Mutations in a nanobody directed at quinol monooxygenase YgiN

The target was quinol monooxygenase YgiN from Actinomycetes, with the sequence: MTVDRGQWTLLEAQPGKGDVLAEFLRECHGLAASETGTVAWLALRLSETTFGLLATFQGEPARRVHLAGAIPAGIAHAAGELLAGEPDSRPVDILGAT

The starting nanobody binder, numbered sequentially along its chain, was: QVQLVESGGGLVQPGGSLRLSCAASGFTLSDYIMGWFRQDPGKEREFVAALNDSIGFTAYADSVKGRFTISRDNAKNTLYLQMNNPKPEDTAVYYCARIKSLLNYDEVENVDYWGQGTQVTVSS

This is the structural model for those sequences.
């Protein structure tokens, strides 16, 4: 089966909340490890307050399961305390993965 | 052995103030997310406040924002809840809690240790 779908999300932390968001995302990694349809889940710290998430899937059904799962729900739940604005999330096609 | 012992509850007038304390033993309080929950008889425990100031995390239930302050004294291994301008709806048993994670910090299922509780009664 081919890893050909992804979800890219940009997150911006509130001022002074970068370390809190980093720790939050480390906890999300534990949830990602239990998502059988999510092939890779990467949380990236781009700056003090800017973070990127890349999740990858074998096909569109697995992406939909992830989007309905605990990680997007947890981010939405914590957004008022941690995020400066709405997550910027978009589907992507994976052109190659090793 | 992990223990959490609350104190400082009692009767308080509306508009007054009260400070709750939670003495922790068997672990270093500053290494964990700590919180306060409260419960009316016959109802489920509800979230009040949480703190992990080592990473700058503080959260409050909407019903207490601006009136209650969670804090801790690391030298005494003690958690506090300062209750300012209490209202009759704040009457409850207050529980100190050690919280497992940030993901669901406000959910009862995310608590691994509870105190025995201390009663707060706000008279009219």

All structures and binding effects described here were predicted by computation, and none was measured.

With tyrosine in place of Phe57 in CDR2 and valine in place of Leu102 in CDR3, the binder was predicted to bind worse than the starting design. Phe57 had rested against the target's Val20, while Leu102 had packed against target residues Glu23, Phe24 and Glu27 and made a backbone hydrogen bond to Glu27. The variant could not be placed reliably, and the two mutations could not be judged separately. Neither was kept.

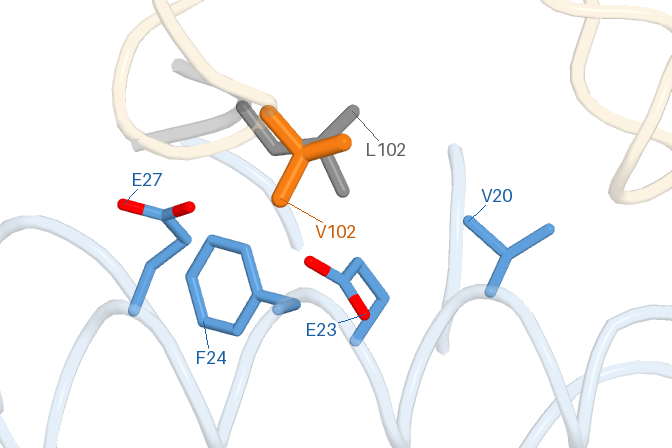
Valine in place of Leu102 near target Val20, Glu23, Phe24 and Glu27, with the old side chain gray, the new one orange and target residues blue. In every panel, a dashed line is a polar contact in that particular model; only those that persist from model to model count as bonds in the text.

When proline was introduced in place of Ala59 in CDR2, predicted binding weakened, and the starting design was retained. Ala59 had lain against the target's Glu81, but the variant had no dependable bound position. Proline restricts the backbone and lacks an amide hydrogen, which may have disturbed this stretch of the binder.

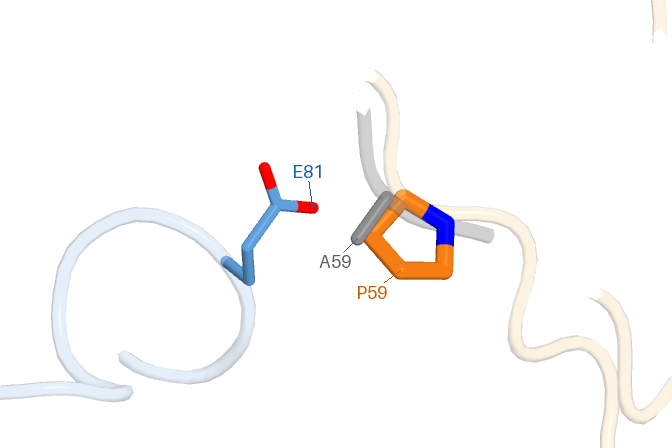
Proline in place of Ala59, beside target Glu81.

The model indicated that tryptophan in place of Tyr105 in CDR3 strengthened the interface. The tyrosine had only grazed the target's Glu81, whereas the tryptophan packed against His77, Ala78 and Glu81. Its larger ring system probably covered more of this helix, outweighing the loss of the binder's Leu102 packing and Leu103 backbone hydrogen bond with target Glu27. This became the best design so far.

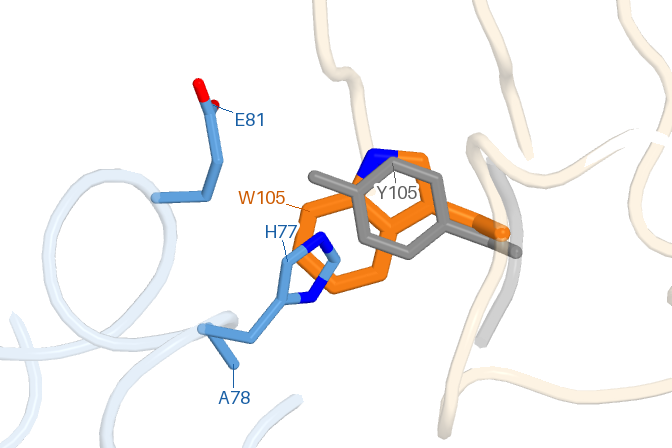
Tryptophan in place of Tyr105, with target His77, Ala78 and Glu81.

With glutamine in place of Gly56 in CDR2, the predicted association seemed to hold at about the same level. Glycine had brushed the target's Lys17 and Val20, and glutamine extended this faint contact to Gly16 without gaining a firm hold. The binder's Asp106 picked up packing against target His77, but to no clear benefit, and the mutation was not carried forward.

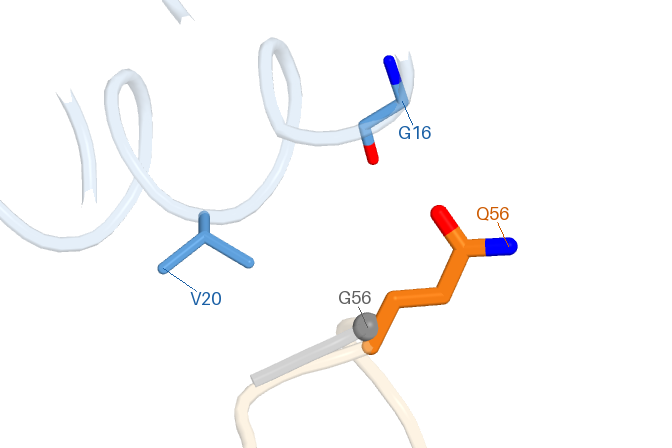
Glutamine in place of Gly56, near target Gly16 and Val20.

After asparagine was put in place of Ser101 in CDR3, the modelled complex stayed about as strong as before. The longer side chain packed against the target's Glu27, which serine had scarcely reached. That contact apparently added little, and the best design so far kept its serine.

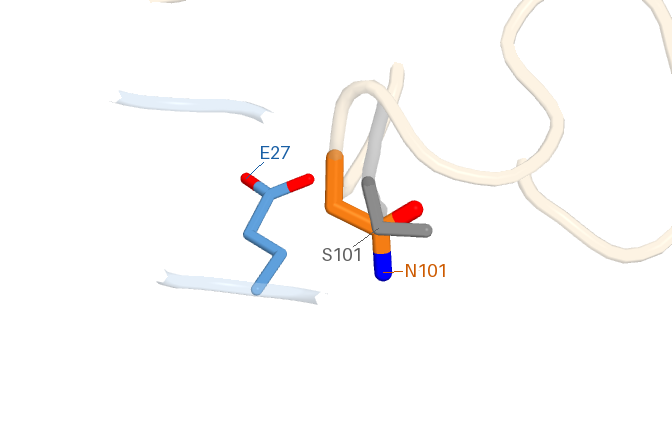
Asparagine in place of Ser101, beside target Glu27.

As for asparagine in place of Trp105 in CDR3, the binder ended up with far worse predicted binding, and tryptophan stayed. No reliable bound arrangement emerged. A small polar amide presumably could not replace the broad ring that had covered target His77, Ala78 and Glu81.

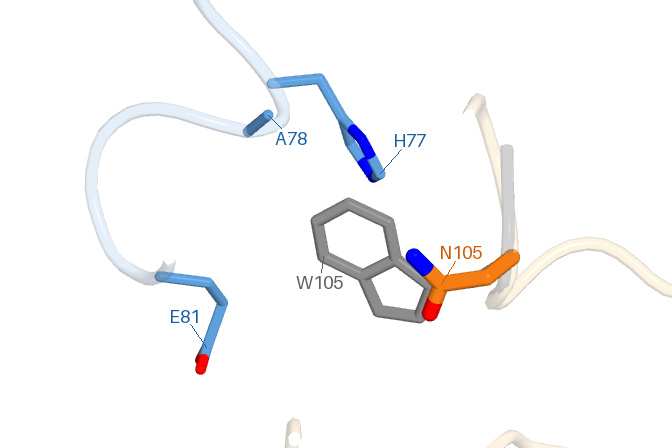
Asparagine in place of Trp105, laid onto the earlier design's pose, with target His77, Ala78 and Glu81.

When tryptophan was introduced in place of Phe57 in CDR2, predicted binding weakened greatly, and the mutation was dropped. In the best design so far, Phe57 lay against the target's Val20 and Leu82, while the variant's position was uncertain. This hydrophobic patch may have had room for a phenyl ring but not for the bulkier indole.

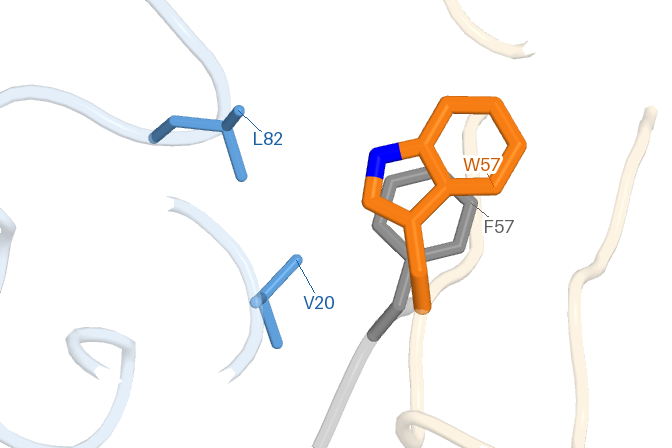
Tryptophan in place of Phe57, with target Val20 and Leu82.

According to the model, tyrosine in place of Asn104 in CDR3 strengthened the interface. Asparagine had made no lasting contact, but tyrosine packed against target Gly74 and His77 and hydrogen-bonded to the backbone of Ala73. Glycine leaves a helix surface open, which probably let the flat ring approach closely. Elsewhere, the binder's Ser101 gained a hydrogen bond to target Glu27, and its Leu103 lost contact with target Cys28. This design, which also carried Trp105, became the best so far.

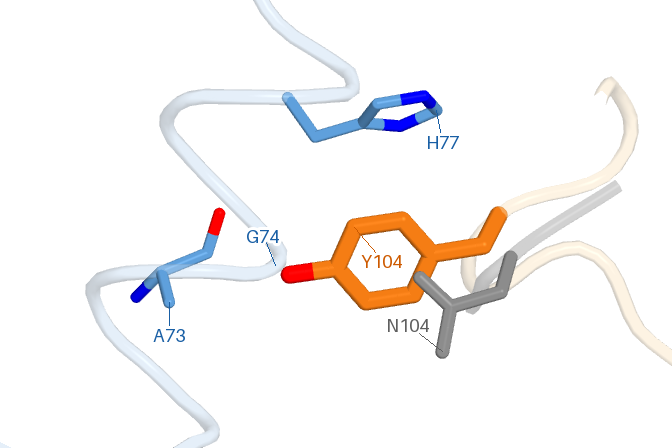
Tyrosine in place of Asn104, with target Ala73, Gly74 and His77.

With glycine in place of Phe57 in CDR2 and aspartate in place of Ser101 in CDR3, the predicted association deteriorated sharply, leaving no trustworthy pose. Glycine removed the ring that had packed against target Val20 and Leu82. Aspartate put a negative charge beside target Glu27, where serine had formed a hydrogen bond. Either could have been responsible, and both were discarded.

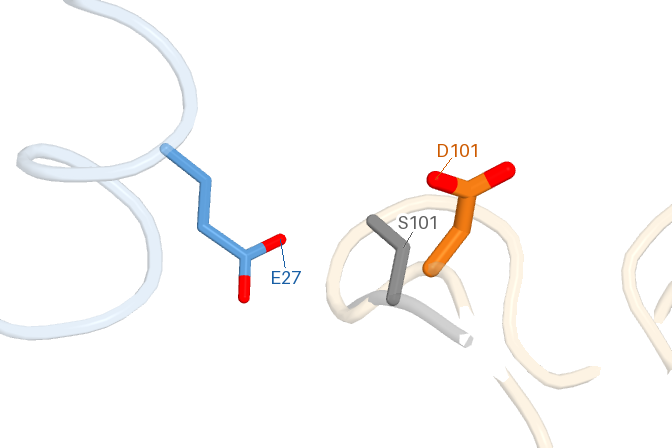
Aspartate in place of Ser101, laid onto the earlier design's pose, beside target Glu27.

Owing to asparagine in place of Leu103 and glutamate in place of Asp106, both in CDR3, the modelled complex weakened greatly, and neither was kept. Leucine had packed against target Phe24, Glu27 and Leu31; asparagine packed only against Phe24, though it made a backbone hydrogen bond to Glu27. Glutamate preserved the hydrogen bond to target His77 and added packing there. Lost hydrophobic contact at position 103 was a plausible cause, but the pairing left this unproven.

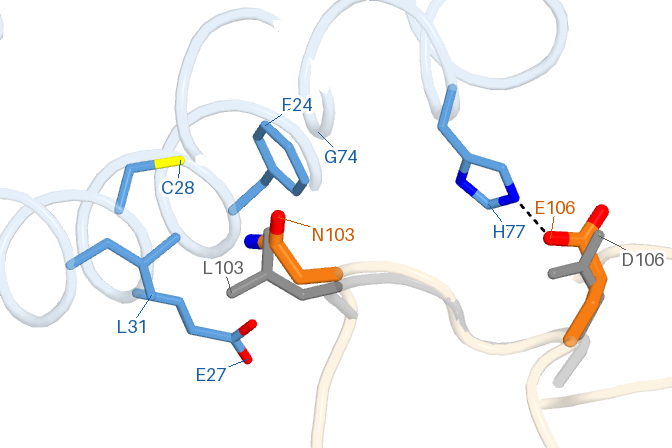
Asparagine in place of Leu103 and glutamate in place of Asp106, with target Phe24, Glu27, Cys28, Leu31, Gly74 and His77.

As for tyrosine in place of Leu103 in CDR3, the binder ended up with better predicted binding. Tyrosine gave up leucine's packing against target Phe24 and Glu27, kept Leu31 and reached Ala70 and Gly74. It also made a backbone hydrogen bond to Glu27 and a hydrogen bond to the backbone of Ala70, while the binder's Tyr104 gained packing against target Ala73. A long ring with a polar tip seemed well suited to bridging these helices. This became the best design so far.

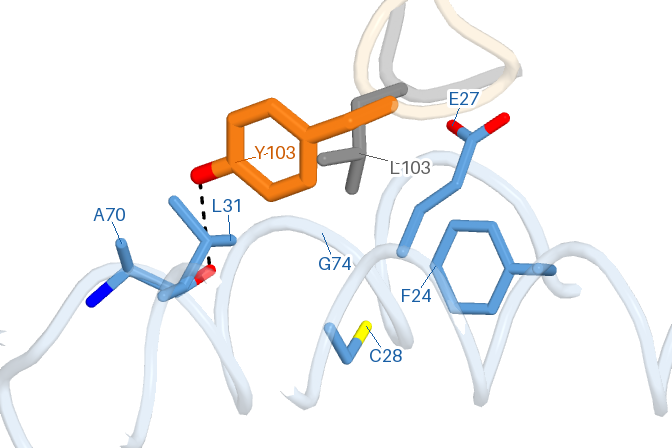
Tyrosine in place of Leu103, with target Phe24, Glu27, Cys28, Leu31, Ala70 and Gly74.

When valine was introduced in place of Phe57 in CDR2, together with histidine in place of Tyr104 in CDR3, predicted binding fell steeply and the variant could not be positioned with confidence. Both side chains were shorter, so valine may have fallen short of target Val20, and histidine of the backbone of target Ala73. Their effects were not separable, and both were set aside.

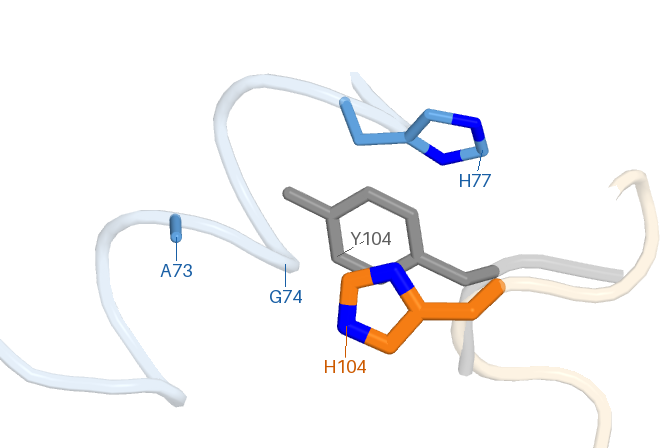
Histidine in place of Tyr104, laid onto the earlier design's pose, with target Ala73, Gly74 and His77.

The model indicated that lysine in place of Tyr103 in CDR3 greatly weakened the interface, so tyrosine remained. No credible pose was obtained. A flexible, charged side chain was probably a poor match for the largely nonpolar site formed by target Leu31, Ala70 and Gly74, even with Glu27 nearby.

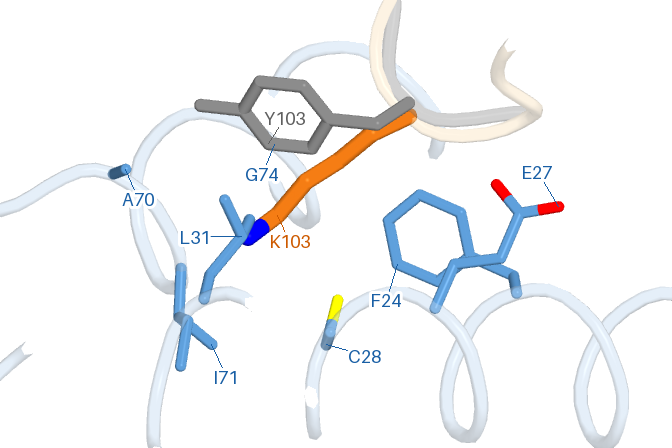
Lysine in place of Tyr103, laid onto the earlier design's pose, with target Phe24, Glu27, Cys28, Leu31, Ala70, Ile71 and Gly74.

With glutamine in place of Tyr103 in CDR3, the predicted association seemed to deteriorate, and the mutation was not adopted. Glutamine kept the backbone hydrogen bond to target Glu27 and packed against Phe24 and Leu31, but lost Ala70 and Gly74. The binder's Leu102 regained packing against target Glu27, while its Tyr104 lost packing against target Ala73. Reaching across to the Ala70 region thus appeared to be part of tyrosine's advantage.

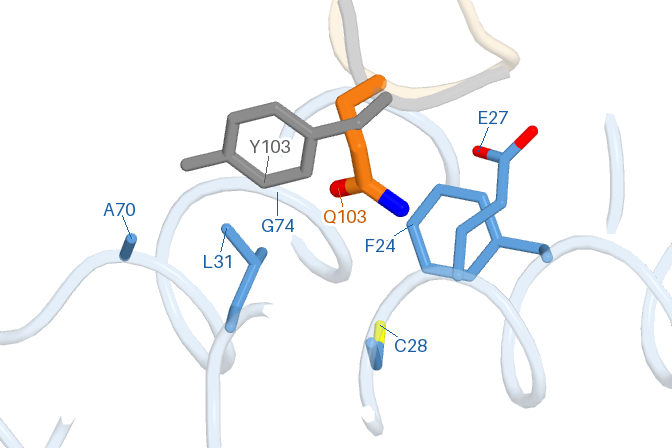
Glutamine in place of Tyr103, with target Phe24, Glu27, Cys28, Leu31, Ala70 and Gly74.

Owing to asparagine in place of Tyr104, a return to the starting CDR3 residue, the modelled complex became much weaker. Asparagine only skimmed target His77, losing the ring's packing and the hydrogen bond to the backbone of Ala73. The binder's Ser101 also lost its hydrogen bond to target Glu27, and new contact between binder Tyr103 and target Phe24 evidently did not compensate. Tyr104 was retained.

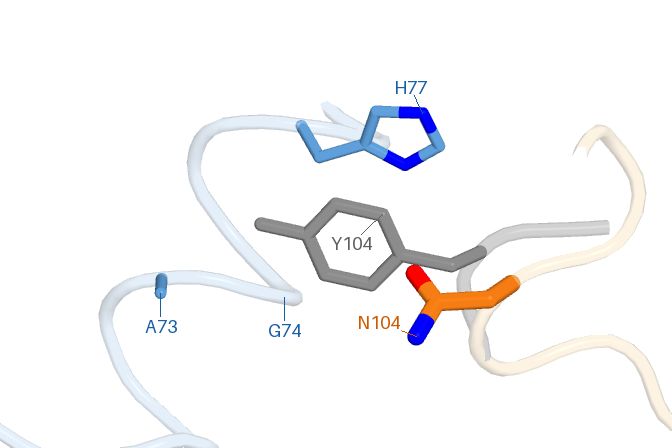
Asparagine in place of Tyr104, with target Ala73, Gly74 and His77.

As for serine in place of Asp106 in CDR3, the binder ended up with far worse predicted binding and no well-defined pose. Aspartate had hydrogen-bonded to target His77, and the shorter, uncharged serine may have been unable to sustain that bond. Whether this alone explained so large a loss was unclear. Aspartate was kept.

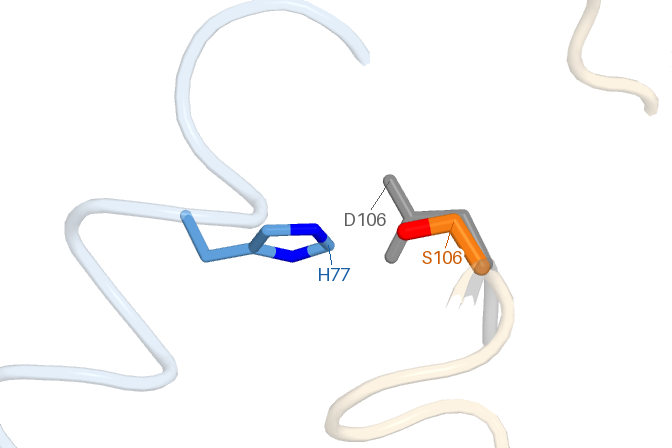
Serine in place of Asp106, laid onto the earlier design's pose, beside target His77.

When aspartate was introduced in place of Tyr104 and tyrosine in place of Asp106, both in CDR3, predicted binding weakened severely, and the pair was rejected. The variant could not be placed reliably. The exchange removed both the ring lying on target Ala73, Gly74 and His77 and the carboxylate bonded to His77, suggesting that these groups were not interchangeable.

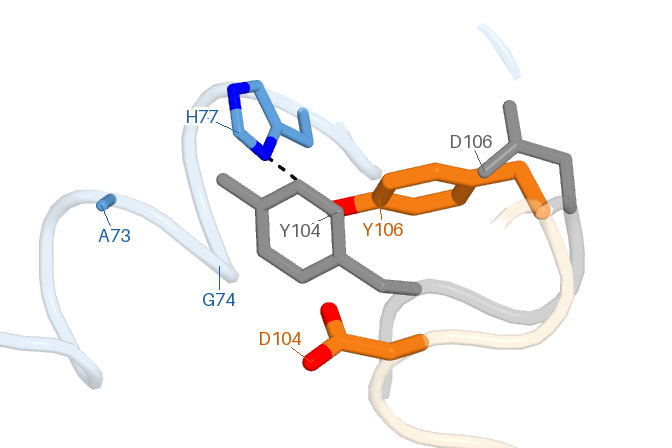
Aspartate in place of Tyr104 and tyrosine in place of Asp106, with target Ala73, Gly74 and His77.

According to the model, lysine in place of Asn52 in CDR2 and glycine in place of Ser101 in CDR3 together strengthened the interface. Asn52 had made no persistent contact, whereas lysine formed a salt bridge with target Glu23. Glycine gave up serine's hydrogen bond to target Glu27 and hardly met that residue. The salt bridge was a plausible source of the gain, but neither mutation was tested alone. Both were carried forward.

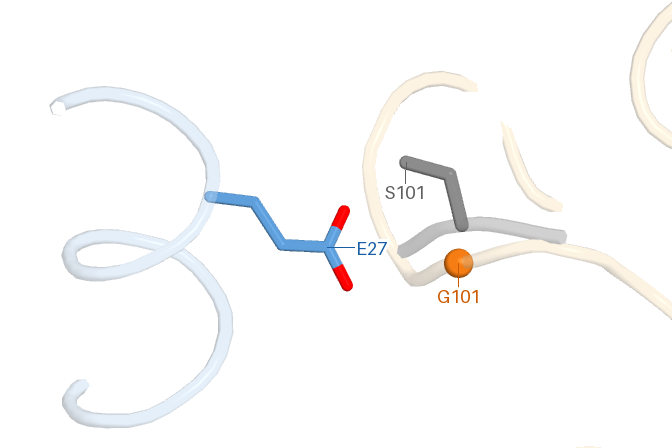
Glycine in place of Ser101, beside target Glu27.

This last design was the best overall, combining Lys52, Gly101, Tyr103, Tyr104 and Trp105. It was predicted to bind far better than the starting design, with a confidently modelled interface. Its sequence was: QVQLVESGGGLVQPGGSLRLSCAASGFTLSDYIMGWFRQDPGKEREFVAALKDSIGFTAYADSVKGRFTISRDNAKNTLYLQMNNPKPEDTAVYYCARIKGLYYWDEVENVDYWGQGTQVTVSS

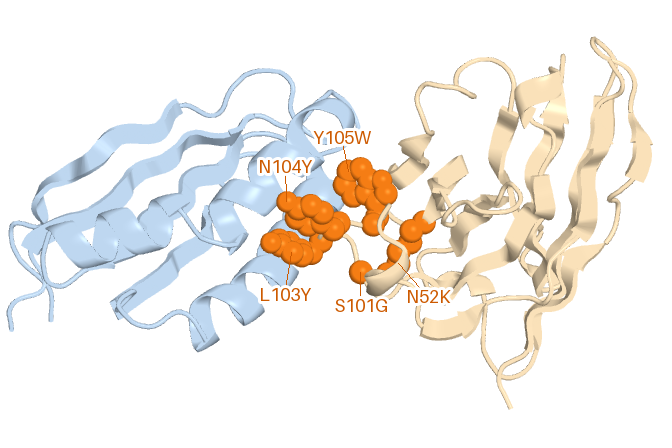
The whole final complex, with the target pale blue, the binder pale orange and the side chains that differ from the start as orange spheres.

Overall, the predictions favored a run of aromatic CDR3 side chains against the target's helices: tyrosine at 103 spanning target Leu31, Ala70 and Gly74, tyrosine at 104 on Ala73, Gly74 and His77, and tryptophan at 105 on His77, Ala78 and Glu81. Both tyrosines also hydrogen-bonded to the target's backbone. Flanking them, the binder's Leu102 supplied hydrophobic packing on target Val20, Glu23 and Phe24, and its Asp106 a carboxylate for target His77. Outside CDR3, the favored design set the nonpolar Ile55 and Phe57 against target Val20 and the small Ala59 against target Glu81, with Lys52 and framework Lys65 offering positive charges to target Glu23 and Glu81, respectively.

The predictions argued against lysine or glutamine at binder position 103, asparagine at 104 or 105, serine at 106, proline at 59 and tryptophan at 57. Every other replacement of Phe57 also fared worse, though always alongside a second mutation. Glutamine at 56 and asparagine at 101 were tolerated but brought no clear predicted gain.